# Mutating a nanobody against flagellar protein FliT

The target, bacterial FliT: MAEHTAEAVLNLLKSWREAICTQVKALQEGNIETLEGFMQQSSKIQLHLQEIFKTSPRVLRDRQIAGLLRELHQDQGSIIEYLKGQTDELAREIATLRRNRTSLGGYKKKKDPSPRFMSKRT

The starting nanobody: QVQLVESGGGLVQPGGSLRLSCAASGSIKSILLRGWYRQAPGEQRESVASMLSSGLEMYADSVKGRFTISRDNAKNTVALQMNSLKPEDTAVYYCHAMLIENGKLFWYWGQGTQVTVSS

Co-folded model of the target and the binder:
């Protein structure tokens, strides 16, 4: 029972590690759309781990599991901090575009950049 | 400010080995990632190997199994062991560091070191 639970946790941690690697590659490439998509995968893994820890907290006594969990939690936190900063910067860029469009609205409307730009955040 | 100094490049025959080293210095609160990029003549820079501050290692597919990234926290260095070198590995290798502060990304680069794989 405990060994099967520890194996399940290690497999989830390996999957989380793989998701983080993909997120870092997207970060290196500047691809925010890809980064946000892979964040959802990490969130699902985190929720599954939380369920296991709630019902089988003794698995956290395993030093390999505890160590790897700490490392992945730290790395994921750093990526989240970057993404929050990017969404703030994007909001400022959108506000600027809206002001410029309002200023020009008295002549003829230009293409509206808002819907395409906003869809990258979700 | 972060300064990066590479060493260890050179000329080697196909199948040979080299070890690159990169020392970081300066005012650093948190480095998310340190690693190596390379650039061959006429090509764009590409990521080769990276290590997160947590110790997680990442490799380009073309170098997996041949290259190994490692670190020495006491010396604040990161190293790249390159085995089974091929002519396609010929490039300038750049040490780099990526830092996240207050939601902003900062990139730092070394000067580069030439690796040439030729018979």
């Amino acid at each position: 029972m405990a060994e099967h639970t520890a194996e399940a946790v290690l497999n989830l941690l390996k999957s989380w590690r793989e998701a983080i690697c993909t997120q870092v590659k997207a970060l290196q490439e500047g691809n925010i759309e890809t980064l946000e998509g892979f964040m959802q995968q990490s969130s699902k893994i985190q929720l599954h781990l939380q369920e296991i820890f709630k019902t089988s907290p003794r698995v956290l006594r395993d030093r390999q599991i505890a160590g790897l969990l700490r490392e992945l939690h730290q790395d994921q936190g750093s990526i989240i901090e970057y993404l929050k900063g990017q969404t703030d910067e994007l909001a400022r860029e959108i506000a600027t575009l809206r002001r410029n469009r309002t200023s020009l609205g008295g002549y003829k409307k230009k293409k509206d950049p808002s819907p395409r730009f906003m869809s990258k955040r979700t | 400010q972060v300064q990066l100094v590479e060493s260890g490049g050179g000329l080697v025959q196909p199948g040979g080995s080299l070890r690159l080293s990169c020392a970081a210095s300066g005012s650093i609160k948190s480095i998310l990632l340190r690693g190596w990029y390379r650039q061959a003549p006429g090509e764009q820079r590409e990521s080769v190997a990276s290590m997160l501050s947590s110790g997680l290692e990442m490799y380009a597919d073309s170098v997996k199994g041949r290259f190994t990234i490692s670190r020495d926290n006491a010396k604040n260095t990161v190293a790249l062991q390159m085995n089974s070198l091929k002519p396609e590995d010929t490039a300038v290798y750049y040490c780099h560091a990526m830092l996240i502060e207050n939601g902003k990304l900062f990139w730092y680069w070394g000067q580069g070191t030439q690796v040439t794989v030729s018979s």

The site lies on FliT's helices. The binder's CDR2 covers target R17, C21, V24 and K25 and reaches E71 and D75, while CDR3 rests against target L27, Q28 and Y82. Residues are numbered sequentially along each chain, not by an antibody scheme.

All structures and binding changes here are computed, not measured. Each variant is built on, and compared with, the incumbent, the best design so far.

## G55Y

Binder G55, in CDR2, only grazes target R17. Does G55Y make a better binder?

Yes, the prediction is that it does, and this variant becomes the incumbent. Y55 lies against target R17, L68, E71, L72 and D75 and hydrogen-bonds to D75. The pose shifts, bringing binder L32 and L33 onto target V24 but breaking binder S50's hydrogen bond to target Q28. The ring's added surface, the new pose or both may be responsible.

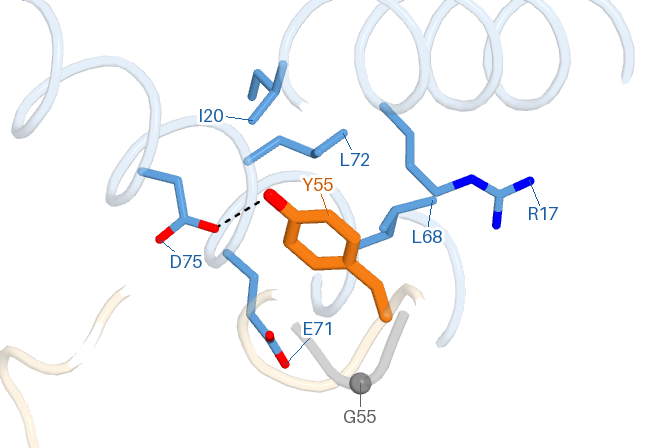
G55Y with target R17, L68, E71, L72 and D75, the old binder overlaid on the new pose (old side chain gray, new orange, target blue). Throughout, dashed lines are the polar contacts of just the one model drawn; a bond that most other predictions lack is treated as absent in the text.

## L56G, G103N and L105R

Binder L56, in CDR2, contacts target C21. In CDR3, G103 skims target E81, Y82, G85 and Q86, and L105 leans on Y82. Would L56G, G103N and L105R together help or hurt the interaction?

They are predicted to hurt badly, so the incumbent stays. No reliable pose emerges, and this variant alone cannot show which mutation is responsible.

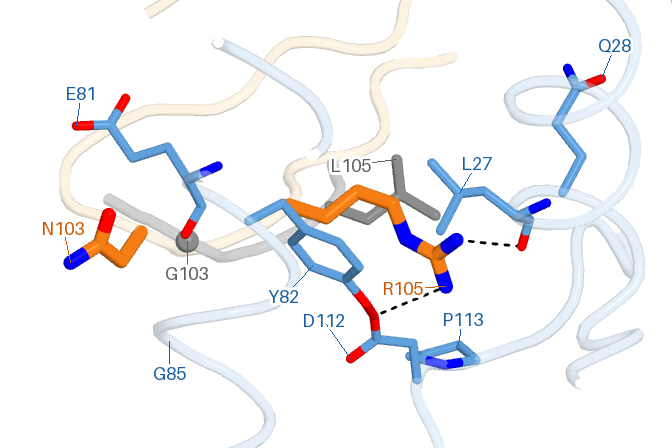
G103N and L105R with target L27, Q28, E81, Y82 and G85.

## L56G and L105R

Binder L56 and L105 touch target C21 and Y82, respectively. What do L56G and L105R do to affinity when G103 is left alone?

They raise predicted affinity, and both are carried forward. G56 only brushes target R17 and C21. R105 lies against target L27 and Y82 and hydrogen-bonds to the backbone of L27 and Q28. Arginine's long stem and polar tip plausibly suit this spot, though the two mutations share the credit. The comparison also implicates G103N in the previous loss, perhaps because asparagine crowds the loop tip.

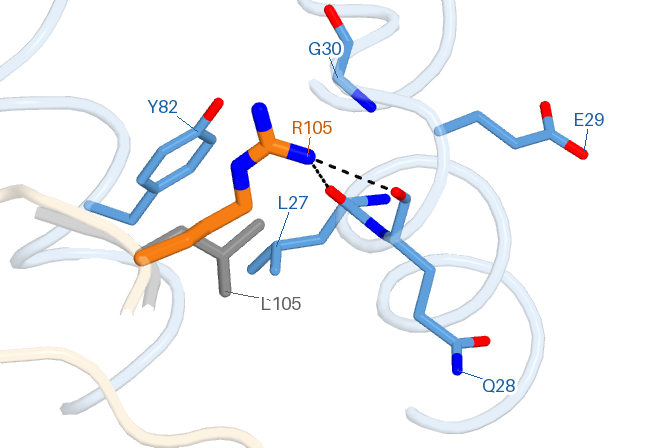
L105R with target L27, Q28, G30 and Y82.

## L52H and G103K

Binder L52, in CDR2, sits against target I20, C21 and V24, while the backbone of binder G103 now hydrogen-bonds to target E81 and Q86. Do L52H and G103K make a better binder?

No, the model predicts a far worse one, with no dependable pose, and both are dropped. Histidine may fit the nonpolar patch poorly, or lysine may crowd the loop tip.

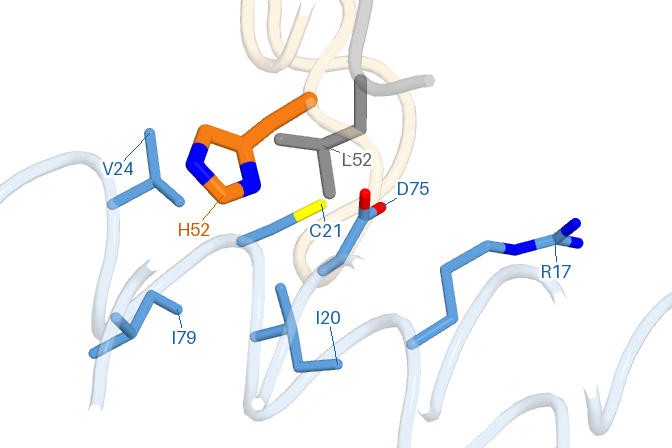
L52H, overlaid on the earlier pose, with target I20, C21 and V24.

## I100L

Binder I100, in CDR3, contacts target L27, S78, E81 and Y82. Would I100L help or hurt?

It hurts severely in the prediction, and the incumbent stands. There is no trustworthy pose to explain why. Leucine is similarly hydrophobic but branches farther from the backbone, so its shape may fit poorly among the present neighbors.

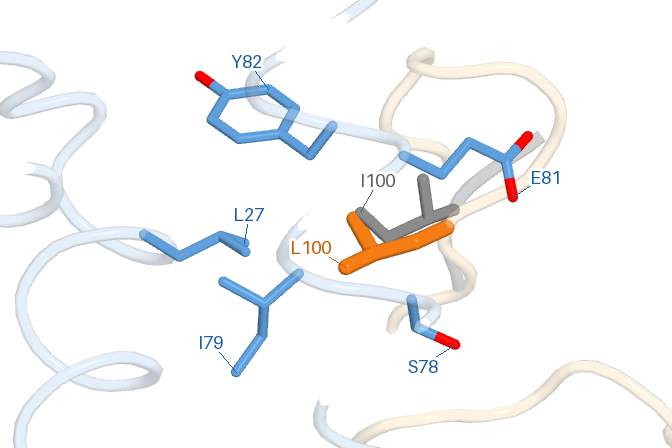
I100L, overlaid on the earlier pose, with target L27, S78, E81 and Y82.

## N102K

Binder N102, in CDR3, hydrogen-bonds through its backbone to target E81. What does N102K do to affinity?

Nothing meaningful; predicted affinity holds steady, and N102 stays. K102 makes the same backbone bond but gains no salt bridge to E81, suggesting that the side chain matters little here.

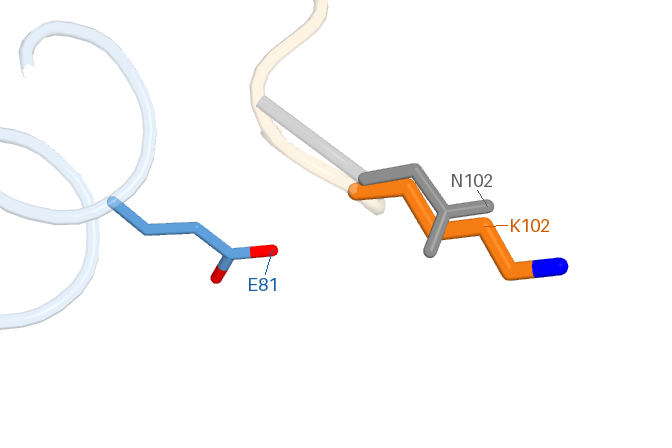
N102K with target E81.

## L33R and S54T

Binder L33, in CDR1, touches target V24 and Q28. Binder S54, in CDR2, rests on target E71 and L72, hydrogen-bonding to D75 through its side chain and to R17 and D75 through its backbone. Do L33R and S54T improve the binder?

No, it is predicted to be much worse, with no convincing pose, and neither is kept. A charge beside target V24 could be costly, as could an extra methyl group in serine's snug position.

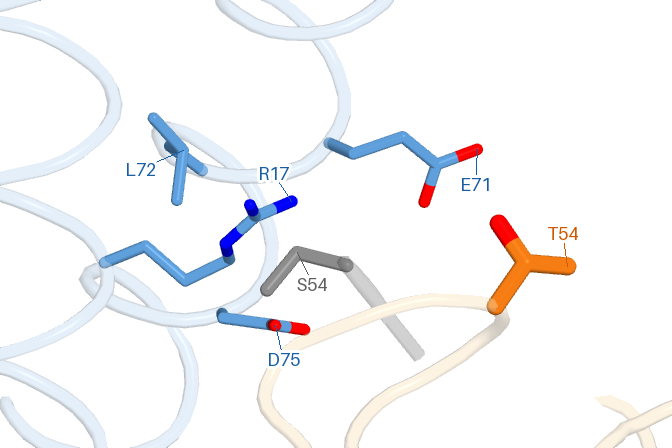
S54T, overlaid on the earlier pose, with target R17, E71, L72 and D75.

## S54I and G103S

Binder S54 hydrogen-bonds to target R17 and D75, and binder G103 to target E81 and Q86. Would S54I with G103S help or hurt?

The pair greatly hurts modelled binding, yields no reliable pose and is discarded. Isoleucine adds bulk and lacks the hydroxyl that bonds to D75, a plausible cause, although G103S may contribute.

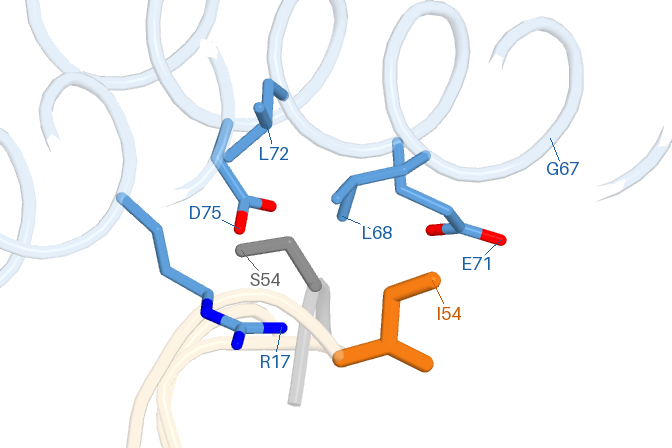
S54I, overlaid on the earlier pose, with target R17, E71, L72 and D75.

## Y55G

In the incumbent, binder Y55 makes only glancing contact with target R17. What does reverting it with Y55G do to affinity?

It raises predicted affinity, giving a new incumbent. G55 grazes R17 too, so the contacts do not explain the gain. Tyrosine had already lost its broad contacts once L56G and L105R arrived, and its value apparently depends on its surroundings.

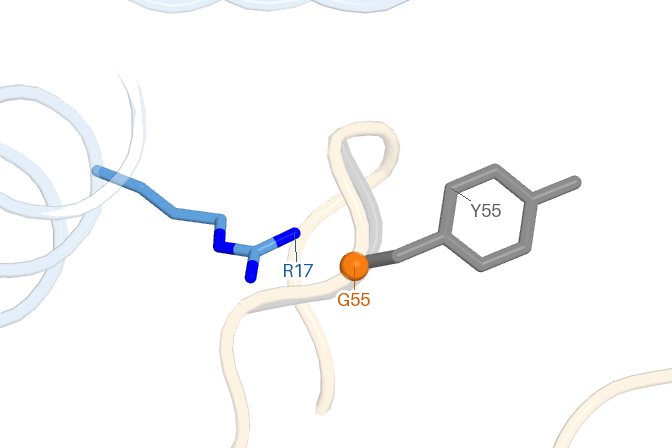
Y55G with target R17.

## L52T, M98F and I100L

Binder L52 contacts target I20, C21 and V24. In CDR3, M98 touches target L27, and I100 touches target L27, S78, E81 and Y82. Do L52T, M98F and I100L make a better binder?

Yes, according to the prediction, and all three join the incumbent. T52 keeps only target C21, F98 spreads across target V24, L27 and Q28, and L100 meets target I79 and Y82. Binder framework residue R71 gains a salt bridge with target E71, and binder H96 a hydrogen bond to target Q28. CDR1 loses contacts with target Q28, Q74 and S78.

No single mutation can take the credit. Still, I100L was harmful alone, so its partners probably reshape the packing enough to accommodate it.

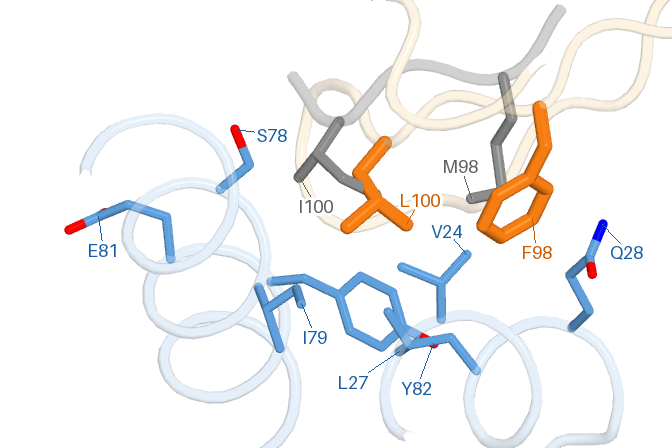
M98F and I100L with target V24, L27, Q28, I79 and Y82.

## G103A and F106Y

Binder G103 hydrogen-bonds through its backbone to target Q86, while F106, also in CDR3, has no lasting target contact. Would G103A and F106Y help or hurt?

Neither, really: computed binding is about the same, and the incumbent remains. A103 trades the bond for contact with target G85, and Y106 makes no consistent contact. A methyl group seems tolerable at the loop tip.

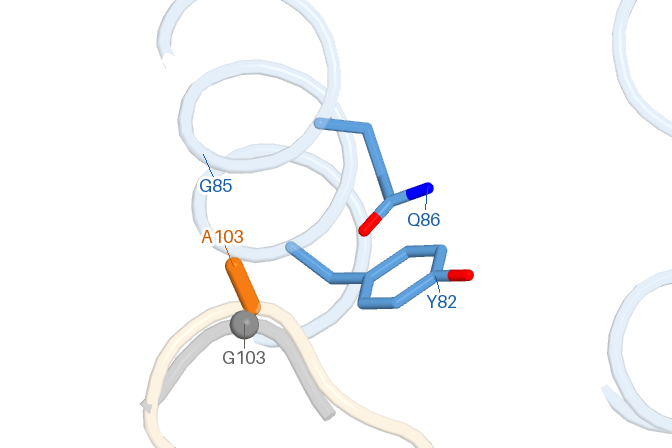
G103A with target Y82, G85 and Q86.

## L33F

Binder L33 now touches just target V24. What does L33F do to affinity?

It lowers predicted affinity sharply, so leucine stays. F33 reaches both target V24 and Q28, so lost contacts do not explain the result. The larger, rigid ring may compete for space with binder F98, which covers the same residues.

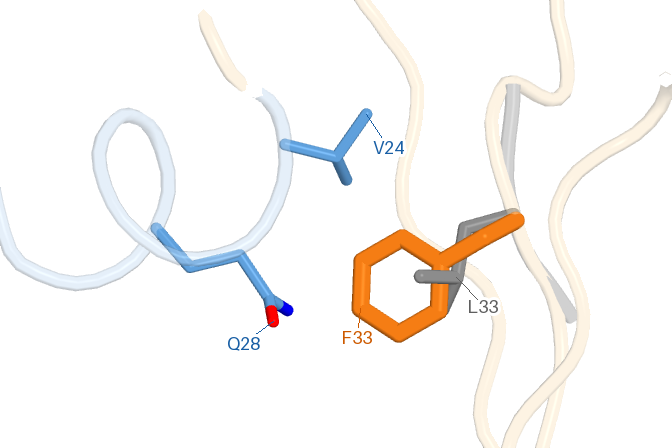
L33F with target V24 and Q28.

## H96F

Binder H96, in CDR3, hydrogen-bonds to target Q28. Does H96F make a better binder?

No, it is predicted to be about the same, and is not kept. F96 only skims Q28, but binder L33 gains contact with that residue and binder R105 bonds to its backbone, possibly offsetting the lost bond.

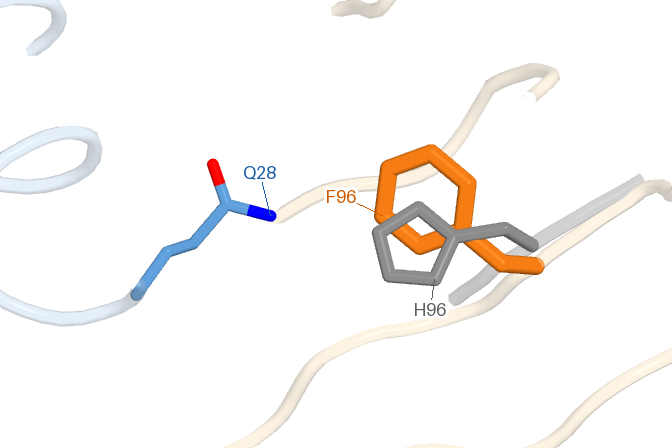
H96F with target Q28.

## S54R

Binder S54 nestles against target E71 and L72 and bonds to D75 through both backbone and side chain. Would S54R help or hurt?

It is predicted to hurt greatly, leaving no credible pose, and serine stays. Despite the nearby acidic residues, arginine is probably too large. Every variant replacing S54 fares badly, though only this one isolates the position.

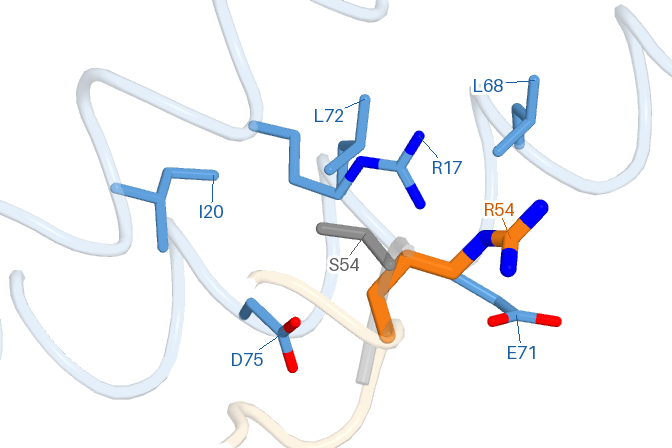
S54R, overlaid on the earlier pose, with target R17, E71, L72 and D75.

## R105Y

Binder R105 hydrogen-bonds to the backbone of target L27 and lies against Y82. What does R105Y do to affinity?

It lowers computed affinity steeply, and the incumbent holds. Y105 still touches Y82 but loses the backbone bond. The pose shifts, breaking the links from binder R71 to target E71 and from binder H96 to target Q28. Arginine likely helps orient the whole binder.

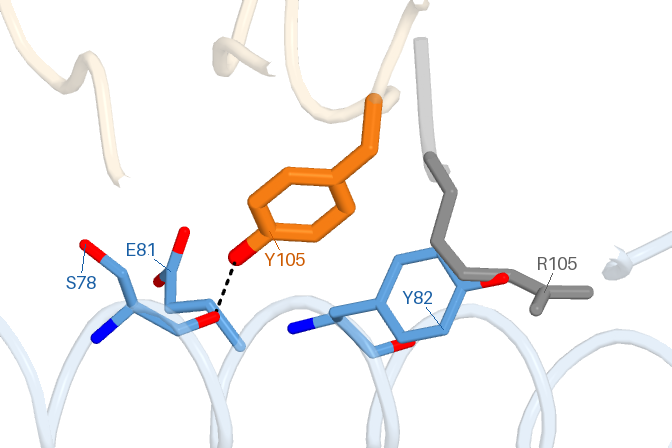
R105Y with target S78, E81 and Y82, the old binder overlaid on the new pose.

## The final design and what FliT wants

The best design carries L52T, L56G, M98F, I100L and L105R. It is predicted to bind far better than the start, with a confidently modelled interface.

Its sequence: QVQLVESGGGLVQPGGSLRLSCAASGSIKSILLRGWYRQAPGEQRESVASMTSSGGEMYADSVKGRFTISRDNAKNTVALQMNSLKPEDTAVYYCHAFLLENGKRFWYWGQGTQVTVSS

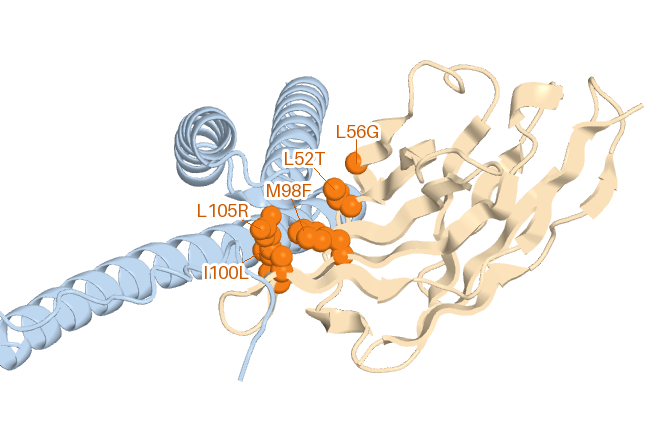
The whole final complex, with FliT pale blue, the binder pale orange and side chains that differ from the start as orange spheres.

The predictions favor hydrophobic cover over target V24, L27, I79 and Y82, supplied by binder L32, L33, F98 and L100. The last two succeed as a set with T52. Polar anchors surround this patch: small, hydroxyl-bearing binder S53 and S54 bond to target D75, binder R71 pairs with target E71, and binder R105 bridges target Y82 and the L27 backbone. The favored design has glycine at binder positions 55, 56 and 103, while positions 96, 102 and 106 tolerate the substitutions tried.

The predictions argue against enlarging binder S54 or L33, putting tyrosine at 105, or introducing I100L alone. At 103, alanine is tolerated, but every variant with something larger fares badly, although only asparagine's effect is isolated.